The target was the excreted virulence factor EspC (Type VII ESX diderm) from Nocardia.

Target sequence: MADQDFHVVPEALKLEAEEIRQTSGHWDAAKDKIQGTPMDLNALGSFGKDNAAKFNLATARLATKLREGSASIQSAADGLKTCANHFEGLDADYYRKFGYIDAQLGY

Starting minibinder sequence: EEEEEAEEAEEEVVELLEAVGDVDEEIVDEIRSETNDVVVAVASGASPSELRRARRRLISALRRSLSLDEIVVLFFLARLSFLLSFLSSS

Co-folded model of the target and the binder:
């Protein structure tokens, strides 16, 4: 029963996977904005160099979480695309067995 | 004293950055979960209406990416707070 409702799903799933993958770009952009503005080690004076360095380390850890978030979302998108490709193959087998190939023979 | 007060302010800023990271992880986890729910629905042969519901939840989760601008704002507010905390202790 459920296999007969796959006729629209693979193309829609591929579009959704692409939207998910494009959404990961927001994470990359956030990471770039945060990493692109490191605190100058002299911003707090010569006595504040260690403090500025500690802030920059915390900044780097947040940027790493954003990068890992982007990678995780891209992996989910890839998984959905793989799912779509798998069920696209099943649809092709279904149509071969049940007559769409006969239609292409020119009836 | 002054050194201890600066260290406490520094730790508060680091804790704020970690909280921002936790919000990020929440949004990522929601998107992953809703994406997986669509995969499961397809694999289990869900009805068209069930699939449409799963896809709608995924779209709603993707809209949470709009809060990433807030994360960037919170980061720069934390940076400013860190600077002011150090300057006020001098």
């Amino acid at each position: 029963m459920a296999d007969q409702d796959f006729h629209v799903v693979p193309e829609a799933l591929k579009l959704e996977a692409e939207e998910i993958r494009q959404t990961s770009g927001h994470w990359d952009a956030a990471k770039d904005k945060i990493q692109g503005t490191p605190m100058d080690l002299n911003a707090l004076g010569s006595f504040g160099k260690d403090n500025a360095a500690k802030f920059n380390l915390a900044t780097a850890r947040l940027a790493t979480k954003l990068r890992e978030g982007s990678a995780s979302i891209q992996s989910a998108a890839d998984g959905l695309k793989t799912c779509a490709n798998h069920f696209e193959g099943l649809d092709a087998d279904y149509y071969r067995k049940f007559g769409y190939i006969d239609a292409q023979l020119g009836y | 004293e002054e050194e201890e007060e600066a260290e406490e302010a520094e730790e508060e800023v680091v804790e704020l950055l970690e909280a921002v990271g936790d919000v990020d992880e929440e949004i990522v986890d929601e998107i992953r979960s809703e994406t997986n729910d669509v995969v499961v629905a397809v694999a289990s042969g869900a009805s068209p209406s069930e699939l449409r519901r799963a896809r709608r939840r995924l779209i709603s989760a993707l809209r949470r990416s709009l809060s990433l601008d807030e994360i960037v704002v919170l980061f720069f507010l934390a940076r400013l707070s860190f600077l002011l905390s150090f300057l006020s202790s001098s």

Nothing here was measured experimentally: all structures and binding effects are computational predictions.

## Mutant 1: V42Q

Val42, on the binder's first helix, rested against the target's Leu13, Cys83 and Phe87. Once V42Q was made, the binder was predicted to grip far more loosely than the parent sequence. No reliable bound structure emerged. A longer, polar side chain probably suited this hydrophobic patch poorly, and Val42 stayed.

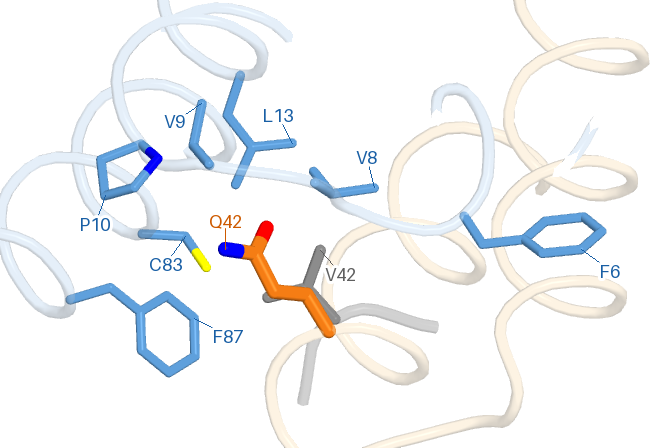
V42Q near the target's Leu13, Cys83 and Phe87, with the old side chain gray, the new one orange and target residues blue. In every panel, a dashed line is a polar contact in that particular model; some don't hold up in repeat predictions, and the text doesn't count them.

## Mutant 2: A43P and P48M

The binder's Ala43, in the first helix, grazed the target's Phe87, while Pro48, in the second, had no consistent partner. In our computational screen, A43P with P48M was predicted to weaken binding greatly. The complex could not be modelled with confidence, and both were dropped. Proline lacks the backbone NH that helices rely on, so adding one and removing another may have disturbed the turn between the helices.

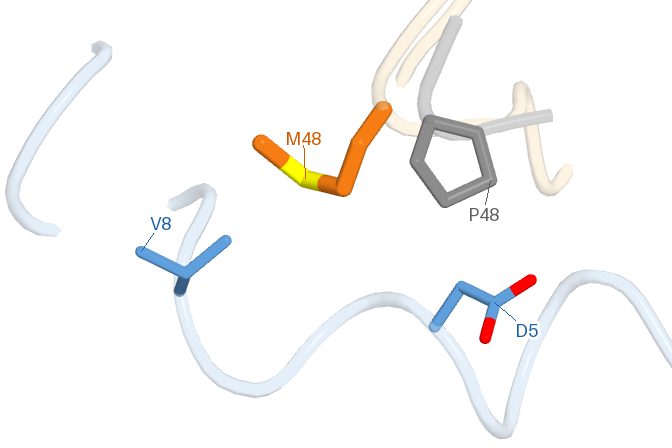
P48M, overlaid on the parent's pose, near the target's Asp5 and Val8.

## Mutant 3: D24Y and V42S

In the first helix, Asp24 hydrogen-bonded to the target's Trp27 and touched its Leu66, while Val42 covered the Leu13 patch. When D24Y and V42S were applied, predicted binding went down. Tyr24 met target Trp27 without the hydrogen bond, and the binder's Ile27 and Ile31 lost that ring. Ser42 only brushed its patch, again suggesting a need for nonpolar side chains there. Either mutation could have been responsible, and neither was kept.

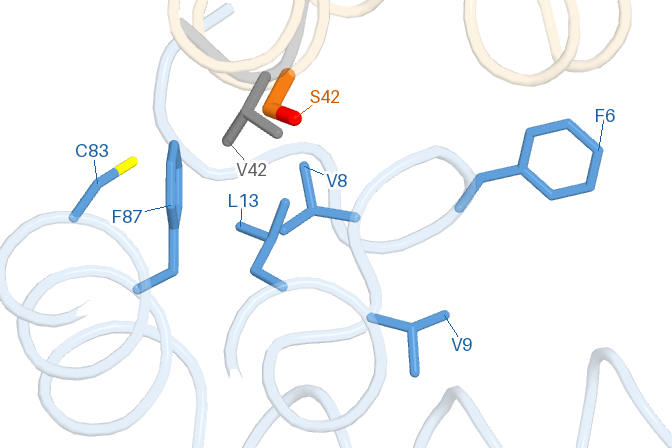
V42S near the target's Val8, Leu13 and Phe87.

## Mutant 4: F82L

Phe82, in the second helix, lay against the target's Met39, Asn51 and Phe55. With F82L made, the binder was expected to grip more tightly than the parent sequence. Leu82 retained Met39 and Phe55 but exchanged polar Asn51 for Leu44. The smaller, more flexible side chain apparently fitted this hydrophobic cluster better, and the mutant became the parent sequence.

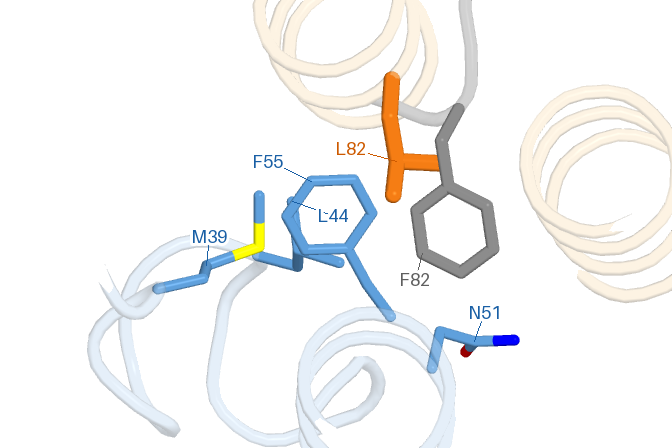
F82L among the target's Met39, Leu44, Asn51 and Phe55.

## Mutant 5: F75Y

Phe75, also in the second helix, nestled among the target's Ile34, Phe55 and Thr59. Our screen predicted that F75Y would sharply weaken binding. Tyr75 kept all three neighbors and even hydrogen-bonded to Thr59, although the binder's Ile31 lost target Trp27. Burying a hydroxyl in largely nonpolar surroundings may have cost more than the new bond repaid. Phe75 was retained.

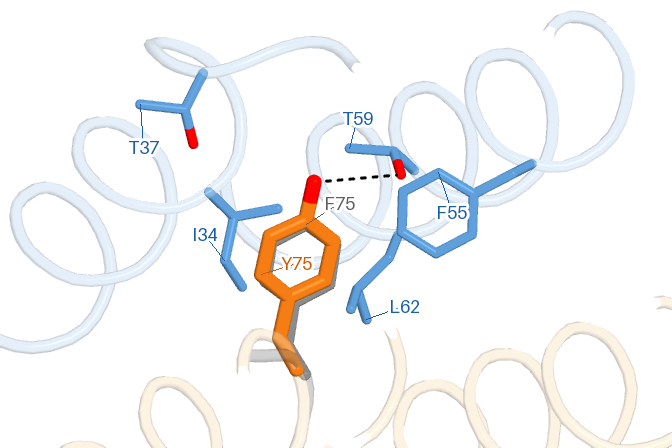
F75Y among the target's Ile34, Phe55 and Thr59.

## Mutant 6: F86I

Near the end of the second helix, Phe86 spanned the target's Leu44, Gly48 and Asn51. On applying F86I, computed binding fell steeply. No dependable complex was obtained, so Phe86 stayed. Glycine leaves room for a flat ring to lie close to the backbone, a fit that branched isoleucine probably could not reproduce.

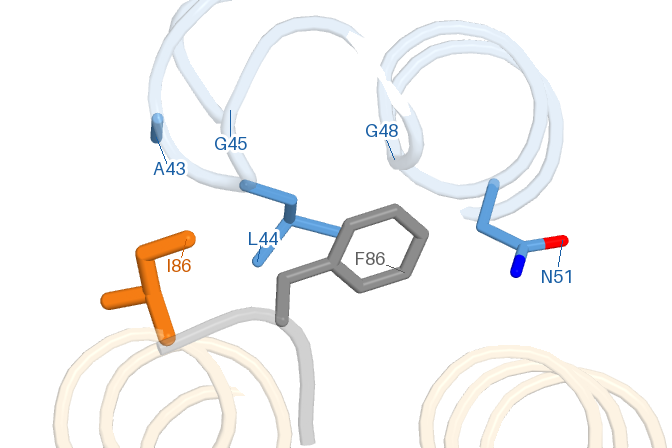
F86I near the target's Leu44, Gly48 and Asn51.

## Mutant 7: E7Q and L68F

Glu7, in the first helix, formed a hydrogen bond with the target's Asn51 and a salt bridge with its Lys54. Leu68, in the second, contacted target His26 and Trp27. Once E7Q and L68F were made, the modelled grip was much looser than the parent's. Neutral Gln7 kept the hydrogen bond but not the salt bridge. Phe68 additionally reached Ala30, while the binder's Arg79 lost its backbone bond to target Thr37. Lost charge or added bulk could have been to blame, and both mutations were discarded.

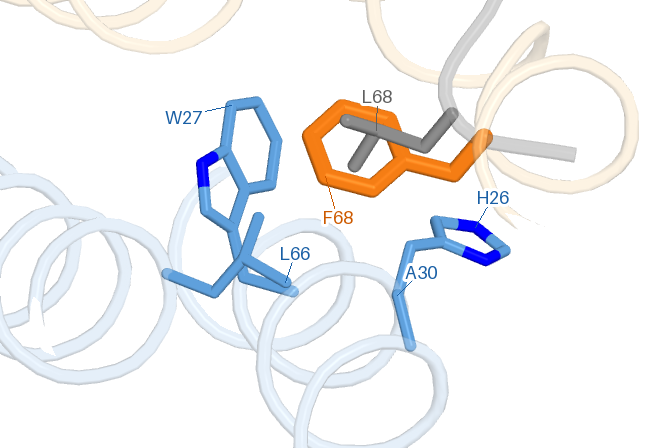
L68F beside the target's His26, Trp27 and Ala30.

## Mutant 8: V28T

Val28, midway along the first helix, sat against the target's Trp27, Gly69 and Ile73. In the screen, V28T was predicted to weaken binding substantially. Thr28 touched the same residues, so the contacts alone did not explain this. Threonine has nearly valine's shape but swaps a methyl for a hydroxyl, which was probably costly to bury. Val28 remained.

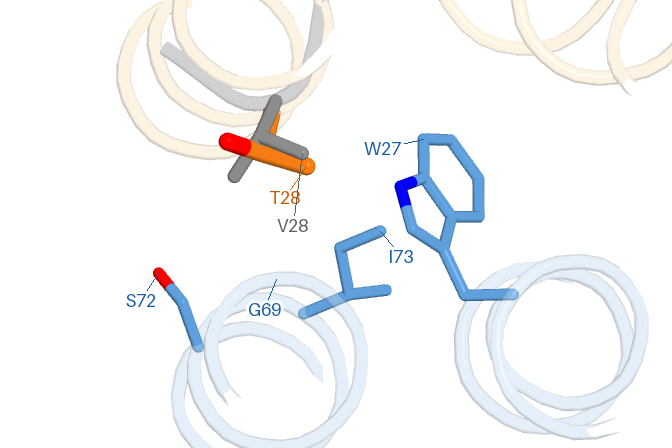
V28T against the target's Trp27, Gly69 and Ile73.

## Mutant 9: L62S and F86K

In the second helix, Leu62 touched the target's Ile20 and Thr23, and Phe86 covered its Leu44, Gly48 and Asn51. With L62S and F86K applied, predicted binding dropped a long way. Ser62 reached only Ile20 and Lys86 only Leu44. A new salt bridge from binder Arg63 to target Glu19 appeared, but the one from binder Asp22 to target Lys65 vanished. Reduced hydrophobic coverage at either site was a plausible cause, and the pair was rejected.

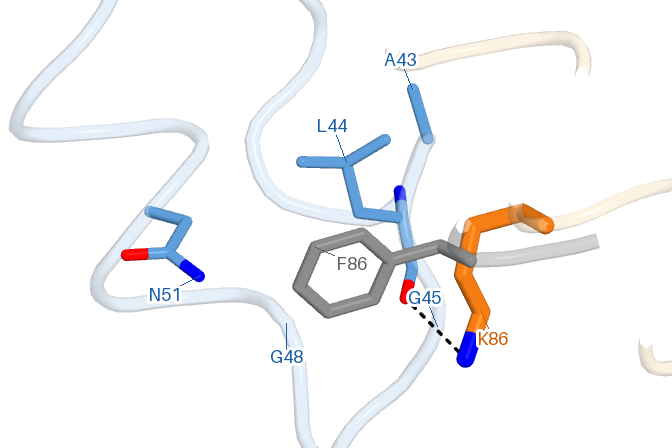
F86K near the target's Leu44, Gly48 and Asn51.

## Mutant 10: R32V and R79V

Arg32, in the first helix, hydrogen-bonded to the target's Ser72. Arg79, in the second, bonded to the backbone of target Thr37 and leaned on Phe55. After R32V and R79V, the binder was expected to hold far more loosely than the parent sequence. No trustworthy bound arrangement was found. Valine has neither arginine's reach nor its hydrogen-bond donors, which may have mattered at either position. Both arginines stayed.

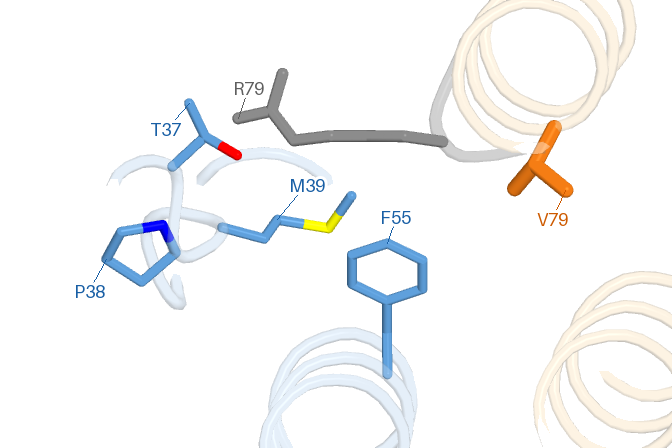
R79V, overlaid on the parent's pose, near the target's Thr37, Met39 and Phe55.

## Mutant 11: V39I and A43E

Late in the first helix, Val39 contacted the target's Leu80 and Cys83, and Ala43 skimmed its Phe87. Our screen predicted that V39I with A43E would strengthen binding. Ile39 kept both partners and added Gly79, while Glu43 only grazed Cys83. The extra carbon may have filled space beside the glycine, although the two contributions were not separated. Both mutations entered the parent sequence.

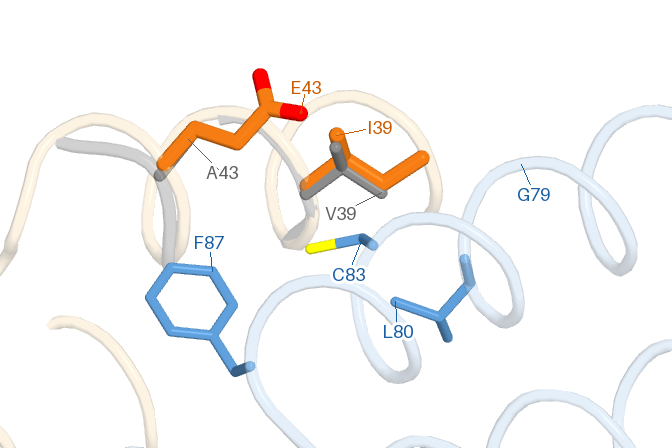
V39I and A43E near the target's Gly79, Leu80, Cys83 and Phe87.

## Mutant 12: E43R and L58E

The binder's Glu43 lightly touched the target's Cys83, and Leu58, in the second helix, rested on target Ile20. When E43R and L58E were applied, computed binding declined. Arg43 remained peripheral. Glu58 still met Ile20 but brought its negative charge close to the target's Glu16, suggesting repulsion. Neither was carried forward.

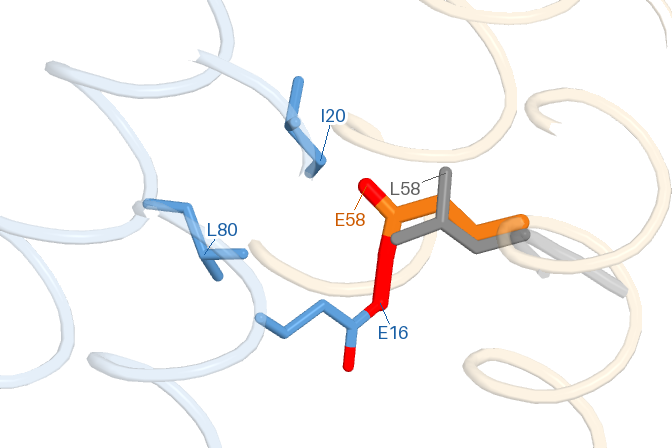
L58E near the target's Glu16 and Ile20.

## Mutant 13: D69L

Asp69, in the second helix, had no lasting contact with the target. Once D69L was made, the predicted grip was looser than that of the parent sequence. Leu69 reached the target's His26, Trp27 and Ala30, but far away the binder's Glu7 lost its bonds to target Asn51 and Lys54, and Glu10 also left Lys54. The new contact may have shifted the binder at the expense of existing ones. Asp69 was kept.

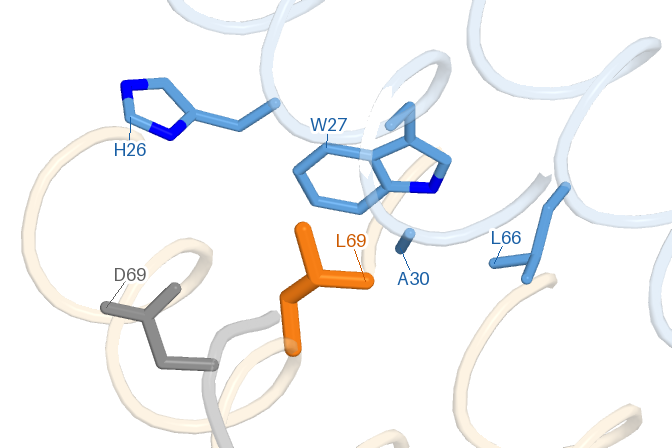
D69L near the target's His26, Trp27 and Ala30, with the parent overlaid on the mutant's pose.

## Mutant 14: L58E

The binder's Leu58, which lay against target Ile20, was next mutated alone. In our screen, L58E was predicted to weaken binding severely. Glu58 again approached the like-charged target Glu16, and this time lost Ile20. Charge repulsion and lost nonpolar contact probably both contributed, so Leu58 stayed. The contacts did not clearly explain why the version with E43R had fared less badly.

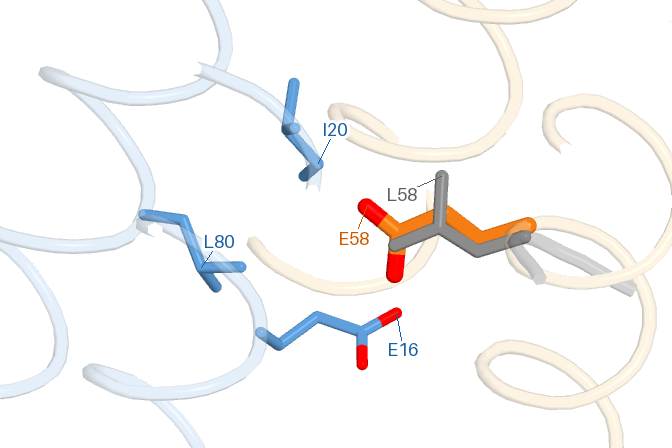
L58E on its own, near the target's Glu16 and Ile20.

## Mutant 15: D24W and G45V

The binder's Asp24 bonded to target Trp27 and touched Leu66, while Gly45, in the loop between the helices, had no regular partner. Applying D24W and G45V sent predicted binding far down. Trp24 spread over the target's Trp27, Lys65, Leu66, Gly69 and Ile73 and bonded to the Lys65 backbone, but the binder's Ile27 and Val28 lost Trp27. Val45 just brushed target Phe98. The large ring may have displaced its neighbors, or valine may have strained the loop. Both were dropped.

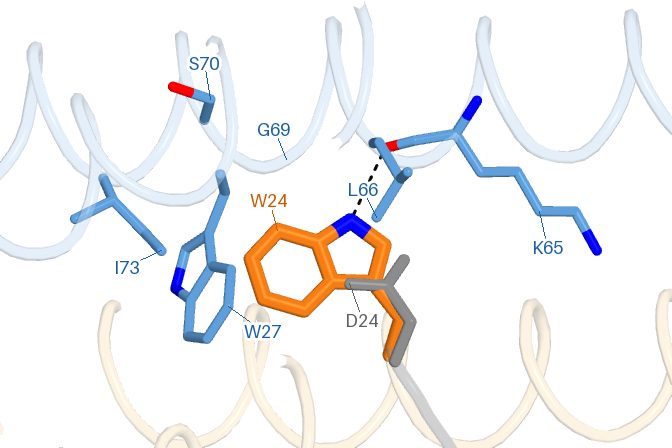
D24W among the target's Trp27, Lys65, Leu66, Gly69 and Ile73.

## Mutant 16: V14Y and L58S

Val14, in the first helix, touched the target's Ala58, and the binder's Leu58 touched target Ile20. With V14Y and L58S made, the binder was modelled as gripping far more loosely than the parent sequence. Tyr14 gained no partner, Ser58 scarcely reached Ile20, and the salt bridges from binder Glu7 and Asp22 disappeared. Serine was probably too small to replace leucine, though tyrosine's bulk could also have hurt. Neither was retained.

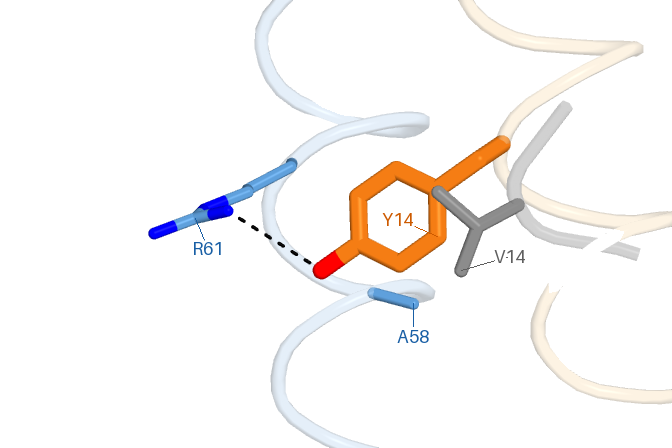
V14Y near the target's Ala58 and Arg61, with the parent overlaid on the mutant's pose.

## Mutant 17: L58I

The binder's Leu58, still resting on target Ile20, was exchanged for its isomer. The screen predicted that L58I would greatly weaken binding. Ile58 kept Ile20, but the binder's Thr35 moved from that residue to target Leu80, and binder Val42 and Leu82 lost target Val8 and Met39, respectively. Branching nearer the backbone may have altered how the helices sat, suggesting that this position needed leucine's shape as well as its hydrophobicity. Leu58 remained.

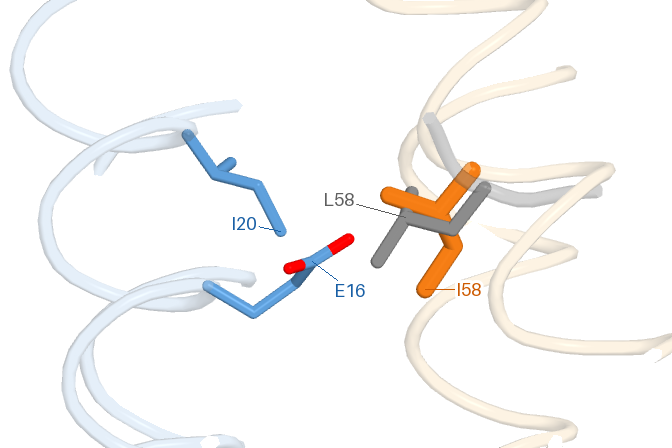
L58I beside the target's Glu16 and Ile20.

## Mutant 18: S89L

Ser89, at the tail of the second helix, made no persistent target contact. When S89L was applied, predicted binding went up. Leu89 made none either, although the distant binder residue Glu10 gained a hydrogen bond to target Asn51. Leucine might have steadied the helix end, but the contacts offered no direct explanation. The mutation was kept.

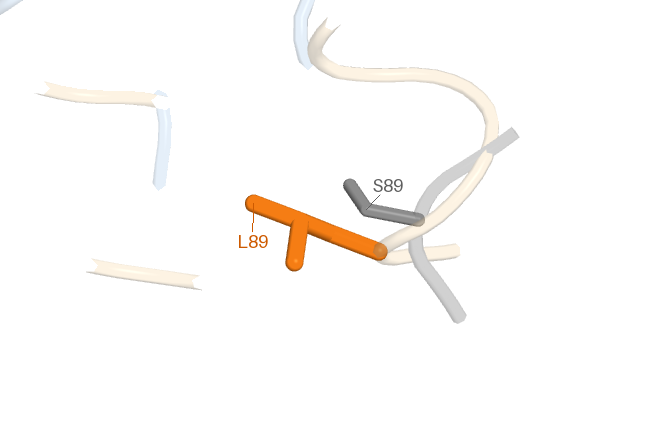
S89L, with no target residue close enough to be drawn.

## What the predictions favored

The best design combined V39I, A43E, F82L and S89L. It was predicted to bind far better than the starting binder, with a confidently modelled interface.

Final sequence: EEEEEAEEAEEEVVELLEAVGDVDEEIVDEIRSETNDVIVAVESGASPSELRRARRRLISALRRSLSLDEIVVLFFLARLSLLLSFLSLS

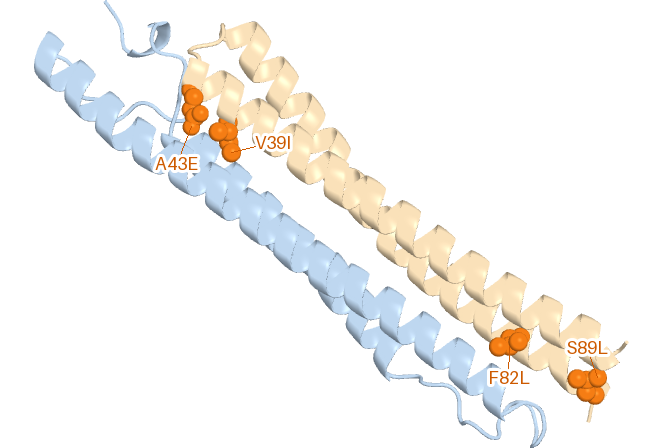
The final complex, with the target pale blue, the binder pale orange and the mutated side chains as orange spheres.

The predictions favored closely fitted hydrophobic side chains along both binder helices. On the first, these were Val28 against the target's Trp27 and Ile73, Ile39 by its Gly79 and Leu80, and Val42 on its Leu13 and Phe87. On the second, they were Leu58 and Leu62 over target Ile20, Phe75 between target Ile34 and Phe55, Leu82 in the target's Met39 and Leu44 cluster, and the ring of Phe86 over target Gly48.

Polar contacts accompanied this core, including binder Asp24 to target Trp27, Arg32 to Ser72, Arg55 to Glu16, Asp22 and Glu25 to Lys65, and Glu7 and Glu10 to Asn51. None of these was tested by a single mutation, so their individual value remained uncertain.

The predictions disfavored polar groups at binder positions 28, 42 and 75, negative charge near the target's Glu16, and isoleucine at positions 58 and 86. They also argued against larger side chains that gained contacts while others were lost, as at positions 24 and 69. The substitutions they favored within the hydrophobic core were modest adjustments of size and shape.